Q: The target is an NPCBM/NEW2 domain-containing protein from Actinomycetes, with the sequence: MHAESYVDIYLGGRCTSFTAEIGVDDEVGPSGSVEFEVSADGVSRYVSPTLTGDDDAVPIAVDVAGAKVLRLKVAVGANGNAHDHADWAAATVHCGS

The starting nanobody, numbered sequentially along its chain, is: QVQLQESGGGLVQPGGSLRLSCTASESSVKIISMGWYRQISGKERELVARIFSGVDLPDYSDSVKGRFTITRDNTKNTVYLQMNSLKRGDTAVYYCNAYVTEGKKIHKIWGQGTQVTVSS

In silico complex, binder last:
Amino acid sequence: MHAESYVDIYLGGRCTSFTAEIGVDDEVGPSGSVEFEVSADGVSRYVSPTLTGDDDAVPIAVDVAGAKVLRLKVAVGANGNAHDHADWAAATVHCGS
Amino acid sequence: QVQLQESGGGLVQPGGSLRLSCTASESSVKIISMGWYRQISGKERELVARIFSGVDLPDYSDSVKGRFTITRDNTKNTVYLQMNSLKRGDTAVYYCNAYVTEGKKIHKIWGQGTQVTVSS
Repeated sequence: MHAESYVDIYLGGRCTSFTAEIGVDDEVGPSGSVEFEVSADGVSRYVSPTLTGDDDAVPIAVDVAGAKVLRLKVAVGANGNAHDHADWAAATVHCGS
Repeated sequence: QVQLQESGGGLVQPGGSLRLSCTASESSVKIISMGWYRQISGKERELVARIFSGVDLPDYSDSVKGRFTITRDNTKNTVYLQMNSLKRGDTAVYYCNAYVTEGKKIHKIWGQGTQVTVSS
């Protein structure tokens, strides 16, 4: 069993990409394990490998063109019992020009 | 294993231009992002510019916006950094950087670095 959390962001079809630096708080070390998922209109567009506090933050970019709703989801992996220490640093949706 | 081949550094006067290039040696790995960091003497390495696979939205540090342009040639696994209006404060070693996927792991790869010197 593991915990999940998410945030939904309304894009209204007006955006093209989402960027962030994903990571786990280094204070939890290798014990904290987290998977990140980005979904657009209920369709998964990106799933990270399992990340821990020992991993460097990873820059990601996700194509979200045409999406009305973006979901940012974090799940604690099967090995982890820690609370979410996940971070979506510099999370940005890129809309219109 | 992926290696990054850098070129294009050198000595230039203030206001001048240089173009850096960086090519990833392996076509079989999936590249997430490529770009440059720089290390000004006595300081920590800092992001300059990067570009991601799958989206056309370059990311620049504030200090180089409007002066530097990163572009990508997907057919050659190569990124270019056009550096215009160079200032003495741009003097640094510039390192090509890539994040690649190998199996279930993401790896951060660095080039050897190339010196850019802005001096009269």

A: All structures and mutation effects discussed here come from prediction rather than measurement.

Q: What does G54E/Y99W/K104D do to the nanobody?

A: Predicted binding is improved, and all three mutations enter the baseline. In CDR3, Trp99 lies against the target's Val58 and Pro59 as tyrosine did, but offers a broader ring to these nonpolar side chains. Glu54 in CDR2 grazes the target's Ala61, where glycine had no steady contact, and Asp104 in CDR3 brushes the target's Pro49 just as lysine did. The binder's Phe52 also gains contact with the target's Thr19. No single mutation can be given the credit.

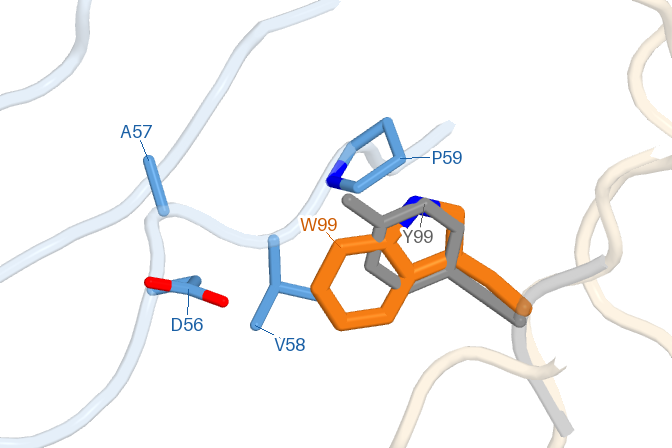
Y99W beside the target's Asp56, Ala57, Val58 and Pro59, with the old side chain gray, the new one orange and target residues blue. In every panel, a dashed line is a polar contact in that particular model; the text goes by what most predictions agree on, which may be fewer bonds.

Q: How does S33T/F52I/I106T compare with that baseline?

A: It is expected to be a much weaker binder, and the model cannot place it reliably on the target. In the baseline, Phe52 in CDR2 covers the target's Thr19, Pro59, Ile60 and Ala61, Ile106 in CDR3 rests on its Pro49 and Val58, and Ser33 in CDR1 just reaches its Pro59. Removing a flat ring and making Ile106 smaller and more polar could each cost nonpolar contact.

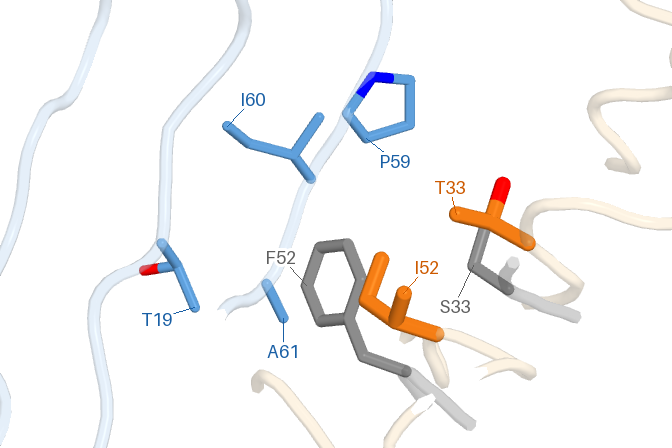
F52I and S33T with the target's Thr19, Pro59, Ile60 and Ala61.

Q: What about F52W/V55Y?

A: The calculation strongly disfavors it, and no dependable binding position emerges. Both mutations enlarge CDR2 residues that already sit against the target: Phe52 on the strand around Ile60, and Val55 on Ser17, Val62 and Asp63. There may be too little room for one or both of the larger side chains.

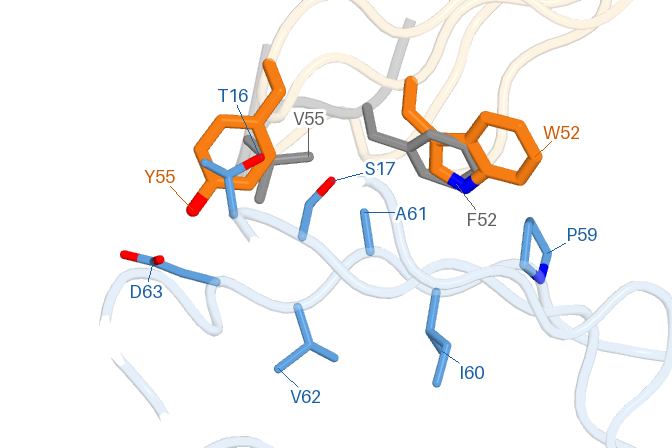
F52W and V55Y with the target's Ser17 and the stretch from Pro59 to Asp63.

Q: And S33T alone?

A: This candidate is predicted to bind more tightly and becomes the baseline. Serine only skimmed the target's Pro59, whereas threonine sits firmly against it. Threonine keeps the hydroxyl and adds a methyl group, which plausibly fills a small gap beside the proline ring. The earlier loss with S33T/F52I/I106T therefore probably comes from one or both of the other mutations.

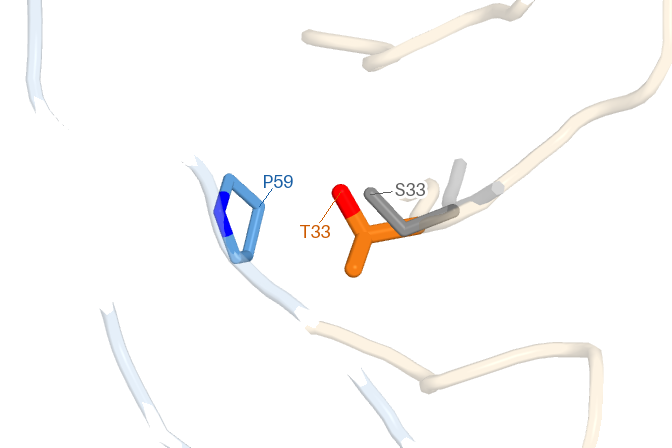
S33T beside the target's Pro59.

Q: How does R50L/L57N/W99F fare?

A: Predicted binding is greatly reduced, with no trustworthy complex. In the baseline, Arg50 in CDR2 forms a salt bridge with the target's Glu21, which leucine cannot make. The binder's Leu57, also in CDR2, rests on the target's His94, and Trp99 now spans the target from Asp56 to Pro59. Asparagine is more polar than leucine and phenylalanine smaller than tryptophan, so three separate contacts are at risk.

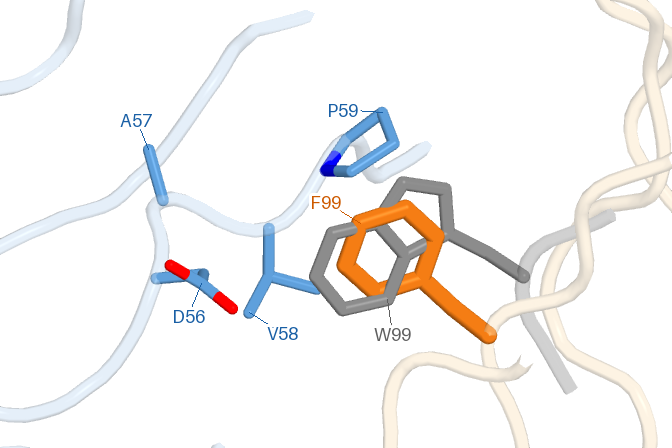
W99F with the target's Asp56, Ala57, Val58 and Pro59.

Q: What happens with E54L/L57H/W99Y?

A: It is predicted to bind far more weakly, and its placement is uncertain. The binder's Glu54 had only a glancing contact with the target's Ala61. Histidine replaces the nonpolar leucine against the target's His94, and tyrosine brings back the smaller starting ring at position 99. The starting design has a defined interface with that tyrosine, so the reversion alone seems an incomplete explanation.

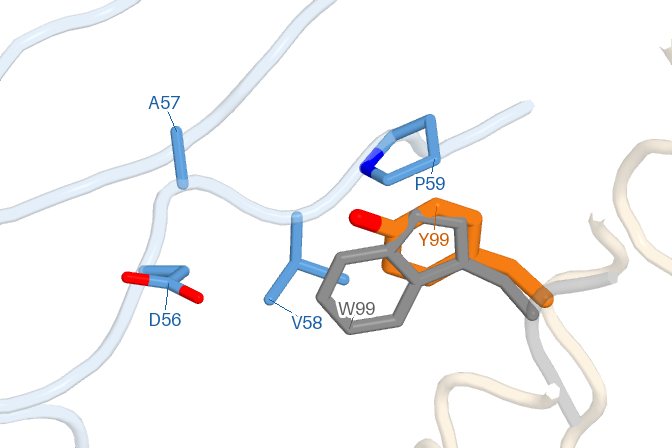
W99Y with the target's Asp56, Ala57, Val58 and Pro59.

Q: What is the outcome for I32L/R50M/D104Y?

A: A much weaker binder is expected, and the model settles on no reliable arrangement. Ile32 in CDR1 and Asp104 in CDR3 made only light contact, with the target's Pro59 and Pro49 respectively. Methionine is long and flexible like arginine but has no charge to pair with the target's Glu21. That makes R50M the likeliest cause, though it is not isolated here.

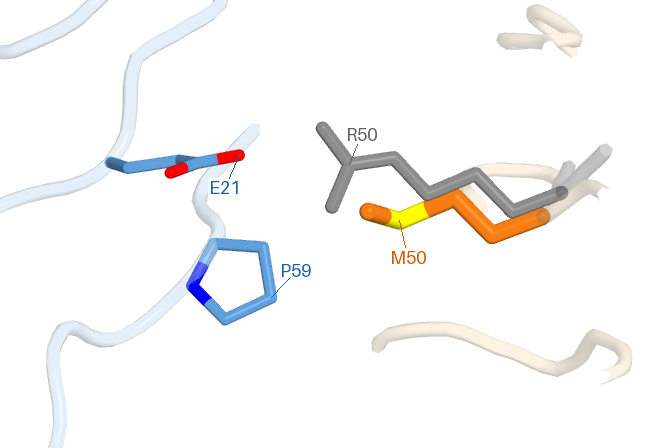
R50M with the target's Glu21 and Pro59.

Q: How about R50L/F52Y/W99Y?

A: This is heavily disfavored by the calculation, which gives no clear binding mode. Leucine again cannot pair with the target's Glu21. Tyrosine at binder position 52 adds a hydroxyl to the ring that lay on the target's Thr19, Ile60 and Ala61, while tyrosine at 99 offers less surface than tryptophan. The lost charge could mask whatever the two ring changes do.

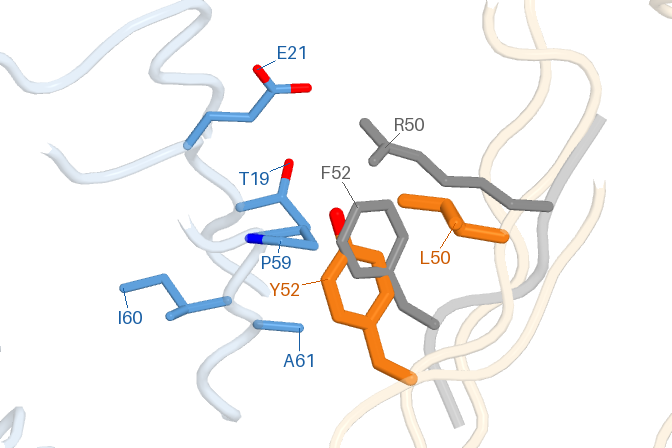
F52Y and R50L with the target's Thr19, Glu21, Pro59, Ile60 and Ala61.

Q: What does R50F/F52I give?

A: Predicted binding is sharply reduced, and the new contacts cannot be read with confidence. The pair in effect moves an aromatic ring from binder position 52 to 50. A ring cannot balance the charge of the target's Glu21, and branched isoleucine probably covers its Thr19, Ile60 and Ala61 less well than phenylalanine.

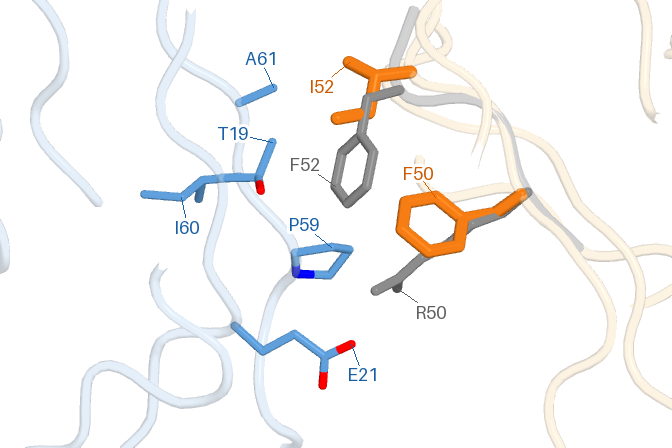
F52I and R50F, laid onto the earlier design's pose, with the target's Thr19, Glu21, Pro59, Ile60 and Ala61.

Q: And T33I/R50T?

A: The candidate is expected to be a far weaker binder, with no convincing position on the target. Isoleucine is bulkier than the threonine that fits against the target's Pro59, and it lacks the hydroxyl. Threonine at binder position 50 is short and neutral, so it cannot supply the salt bridge to the target's Glu21. That loss may be enough, leaving the effect of Ile33 unknown.

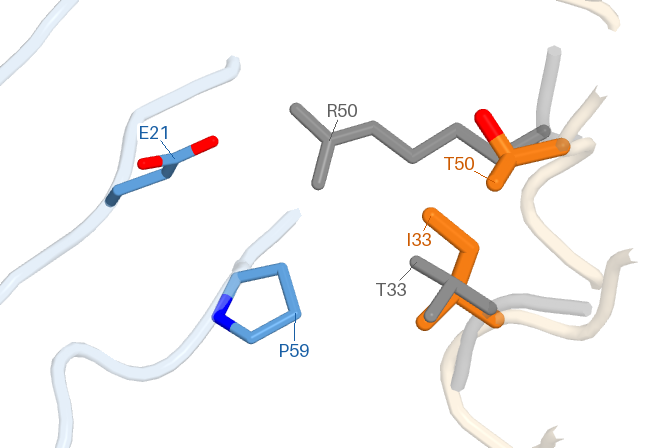
T33I and R50T with the target's Glu21 and Pro59.

Q: Where does R50S/F52L/V55F land?

A: It is predicted to bind much more weakly, again without a dependable complex. All three mutations fall in CDR2. Serine gives up the charge pairing with the target's Glu21, leucine removes the ring over its Ile60 and Ala61, and phenylalanine may crowd the spot where valine met its Ser17, Ala61 and Asp63.

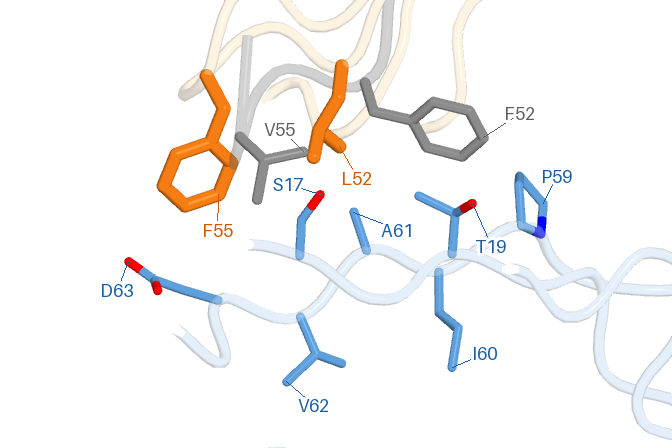
F52L and V55F, laid onto the earlier design's pose, with the target's Ser17, Thr19 and Pro59 to Asp63.

Q: What is predicted for I32L/H107D?

A: It is expected to be a stronger binder, and both mutations join the baseline. Leu32 lightly touches the target's Val58 and Pro59, where isoleucine reached only Pro59. Moving the side-chain branch outward may suit this nonpolar patch. Position 107 in CDR3 has no steady target contact as either histidine or aspartate, so the contacts explain little of the gain, and it cannot be assigned to either mutation.

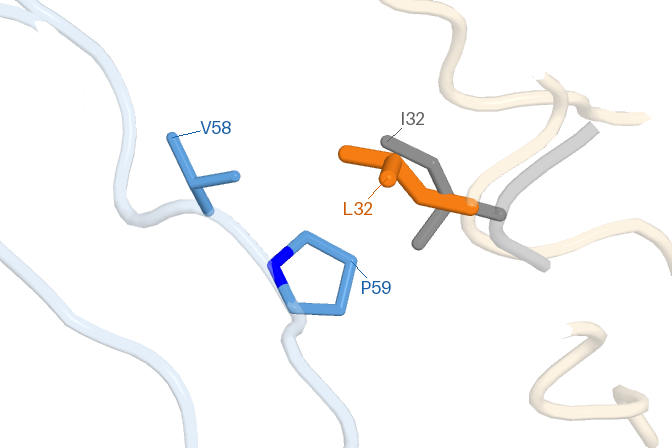
I32L beside the target's Val58 and Pro59.

Q: What does R50Y do by itself?

A: Predicted binding is drastically reduced, and the nanobody no longer has a well-defined place on the target. Tyrosine is large and can form hydrogen bonds, but it lacks the positive charge that paired with the target's Glu21. This single mutation is the clearest evidence that Arg50 matters. Loss of the salt bridge would also fit every earlier replacement there, whether small, aliphatic or aromatic.

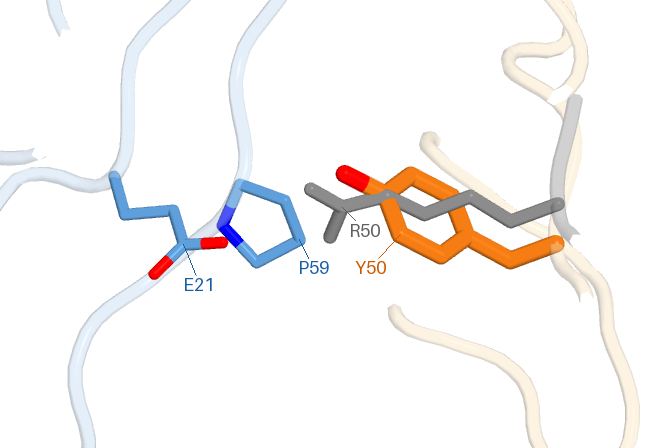
R50Y with the target's Glu21 and Pro59.

Q: How does W99R turn out?

A: The calculation disfavors it. Arginine makes a hydrogen bond to the backbone of the target's Ala57 and stays against Pro59, but gives up tryptophan's packing on Asp56, Ala57 and Val58. A broad ring appears to be worth more here than one hydrogen bond from a flexible, charged side chain.

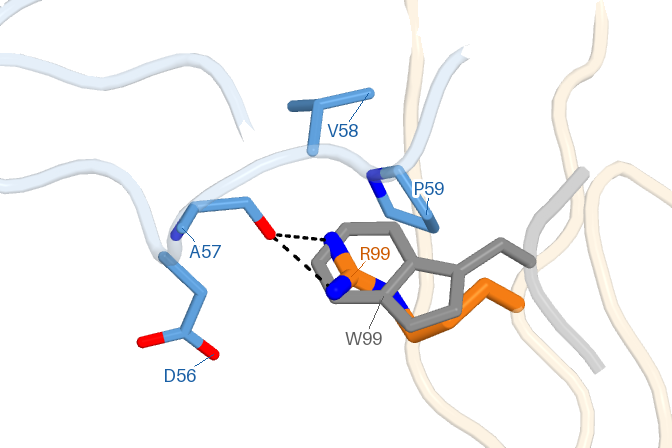
W99R with the target's Asp56, Ala57, Val58 and Pro59.

Q: And L32Q?

A: It is predicted to bind more weakly. Glutamine trades leucine's light contacts with the target's Val58 and Pro59 for a hydrogen bond to the Pro59 backbone. A polar group must shed water to make such a bond, so the net gain can be small, and a nonpolar side chain seems better suited to this spot.

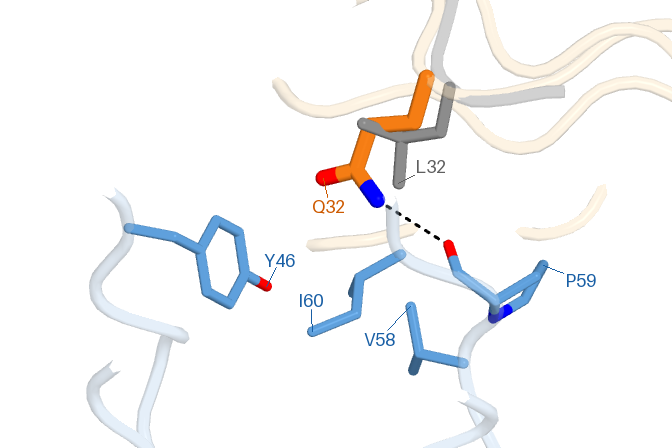
L32Q with the target's Tyr46, Val58, Pro59 and Ile60.

Q: What comes of L32I/D104N/D107H?

A: Predicted binding is reduced. Two of these mutations undo I32L/H107D: Ile32 still grazes the target's Pro59 but loses Val58, and His107 makes no steady contact, like the aspartate it replaces. Asn104 brushes the target's Pro49 as aspartate did. The result agrees with the earlier gain from that pair, though the contacts change little and removing the charge at 104 may also contribute.

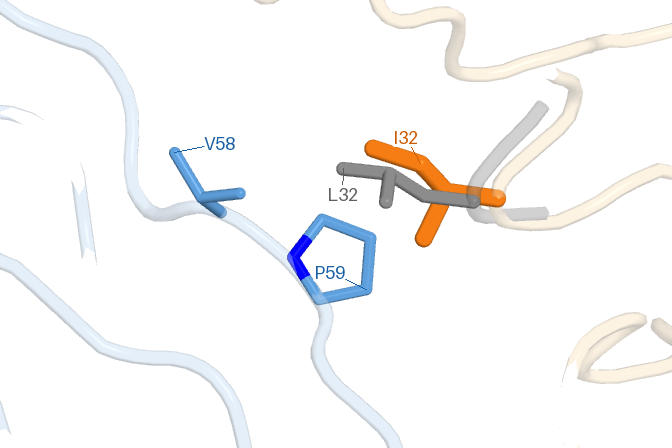
L32I beside the target's Val58 and Pro59.

Q: How does R50T/D104Q do?

A: A far weaker binder is expected, with no reliable placement. Glutamine replaces an aspartate that only skimmed the target's Pro49, while threonine removes the charge facing its Glu21. Given the other replacements of the binder's Arg50, the missing salt bridge is the more probable cause.

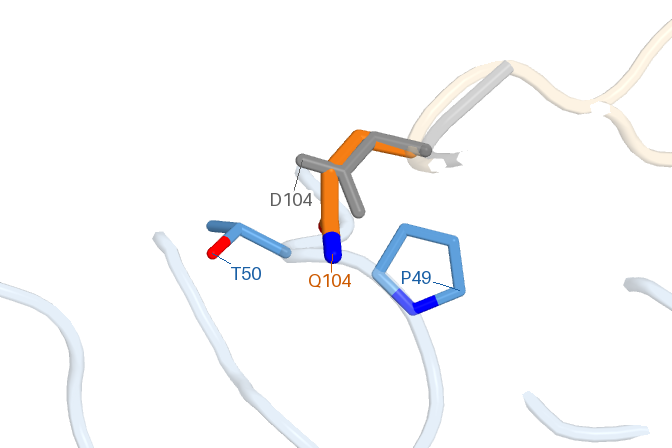
D104Q with the target's Pro49 and Thr50.

Q: Which design is best overall?

A: It is the baseline carrying I32L/S33T/G54E/Y99W/K104D/H107D. It is predicted to bind much more tightly than the starting nanobody, and its interface is modelled with confidence. Its sequence is: QVQLQESGGGLVQPGGSLRLSCTASESSVKILTMGWYRQISGKERELVARIFSEVDLPDYSDSVKGRFTITRDNTKNTVYLQMNSLKRGDTAVYYCNAWVTEGDKIDKIWGQGTQVTVSS

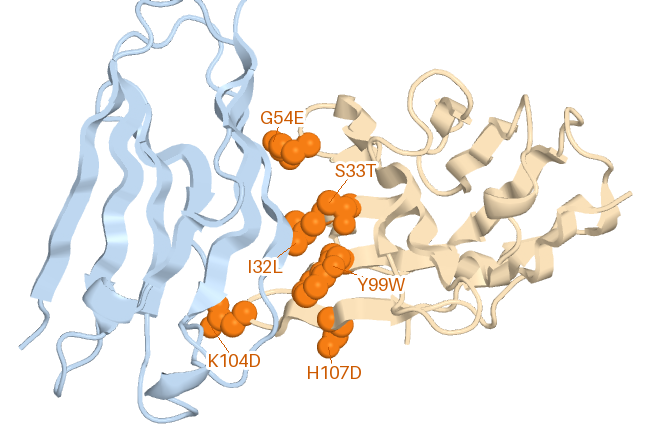
The whole final complex, with the target pale blue, the binder pale orange and the side chains that differ from the start as orange spheres.

Q: What does this target want from a binder?

A: The predictions favor nonpolar coverage of the target strand from Val58 to Ala61, supported by salt bridges. Arg50 should stay opposite the target's Glu21, since every candidate that replaces it loses heavily. Lys108 pairs with the target's Asp56, although no mutation tests it.

Around the target's Pro59, the favored binder residues are a broad aromatic Trp99, a compact Thr33 and a nonpolar Leu32. Phe52 covers the target's Thr19 and Pro59 to Ala61, Val55 meets its Ser17, Ala61 and Asp63, Leu57 rests on its His94, and Ile106 lies on its Pro49 and Val58. These four are best kept, though they are only changed alongside other mutations. The acidic residues at binder positions 54, 104 and 107 make little or no contact, and their individual value is unresolved.

The calculations argue against removing the charge at binder position 50, trading nonpolar contact for a backbone hydrogen bond at 32 or 99, and, less certainly, reshaping Phe52 or enlarging Val55.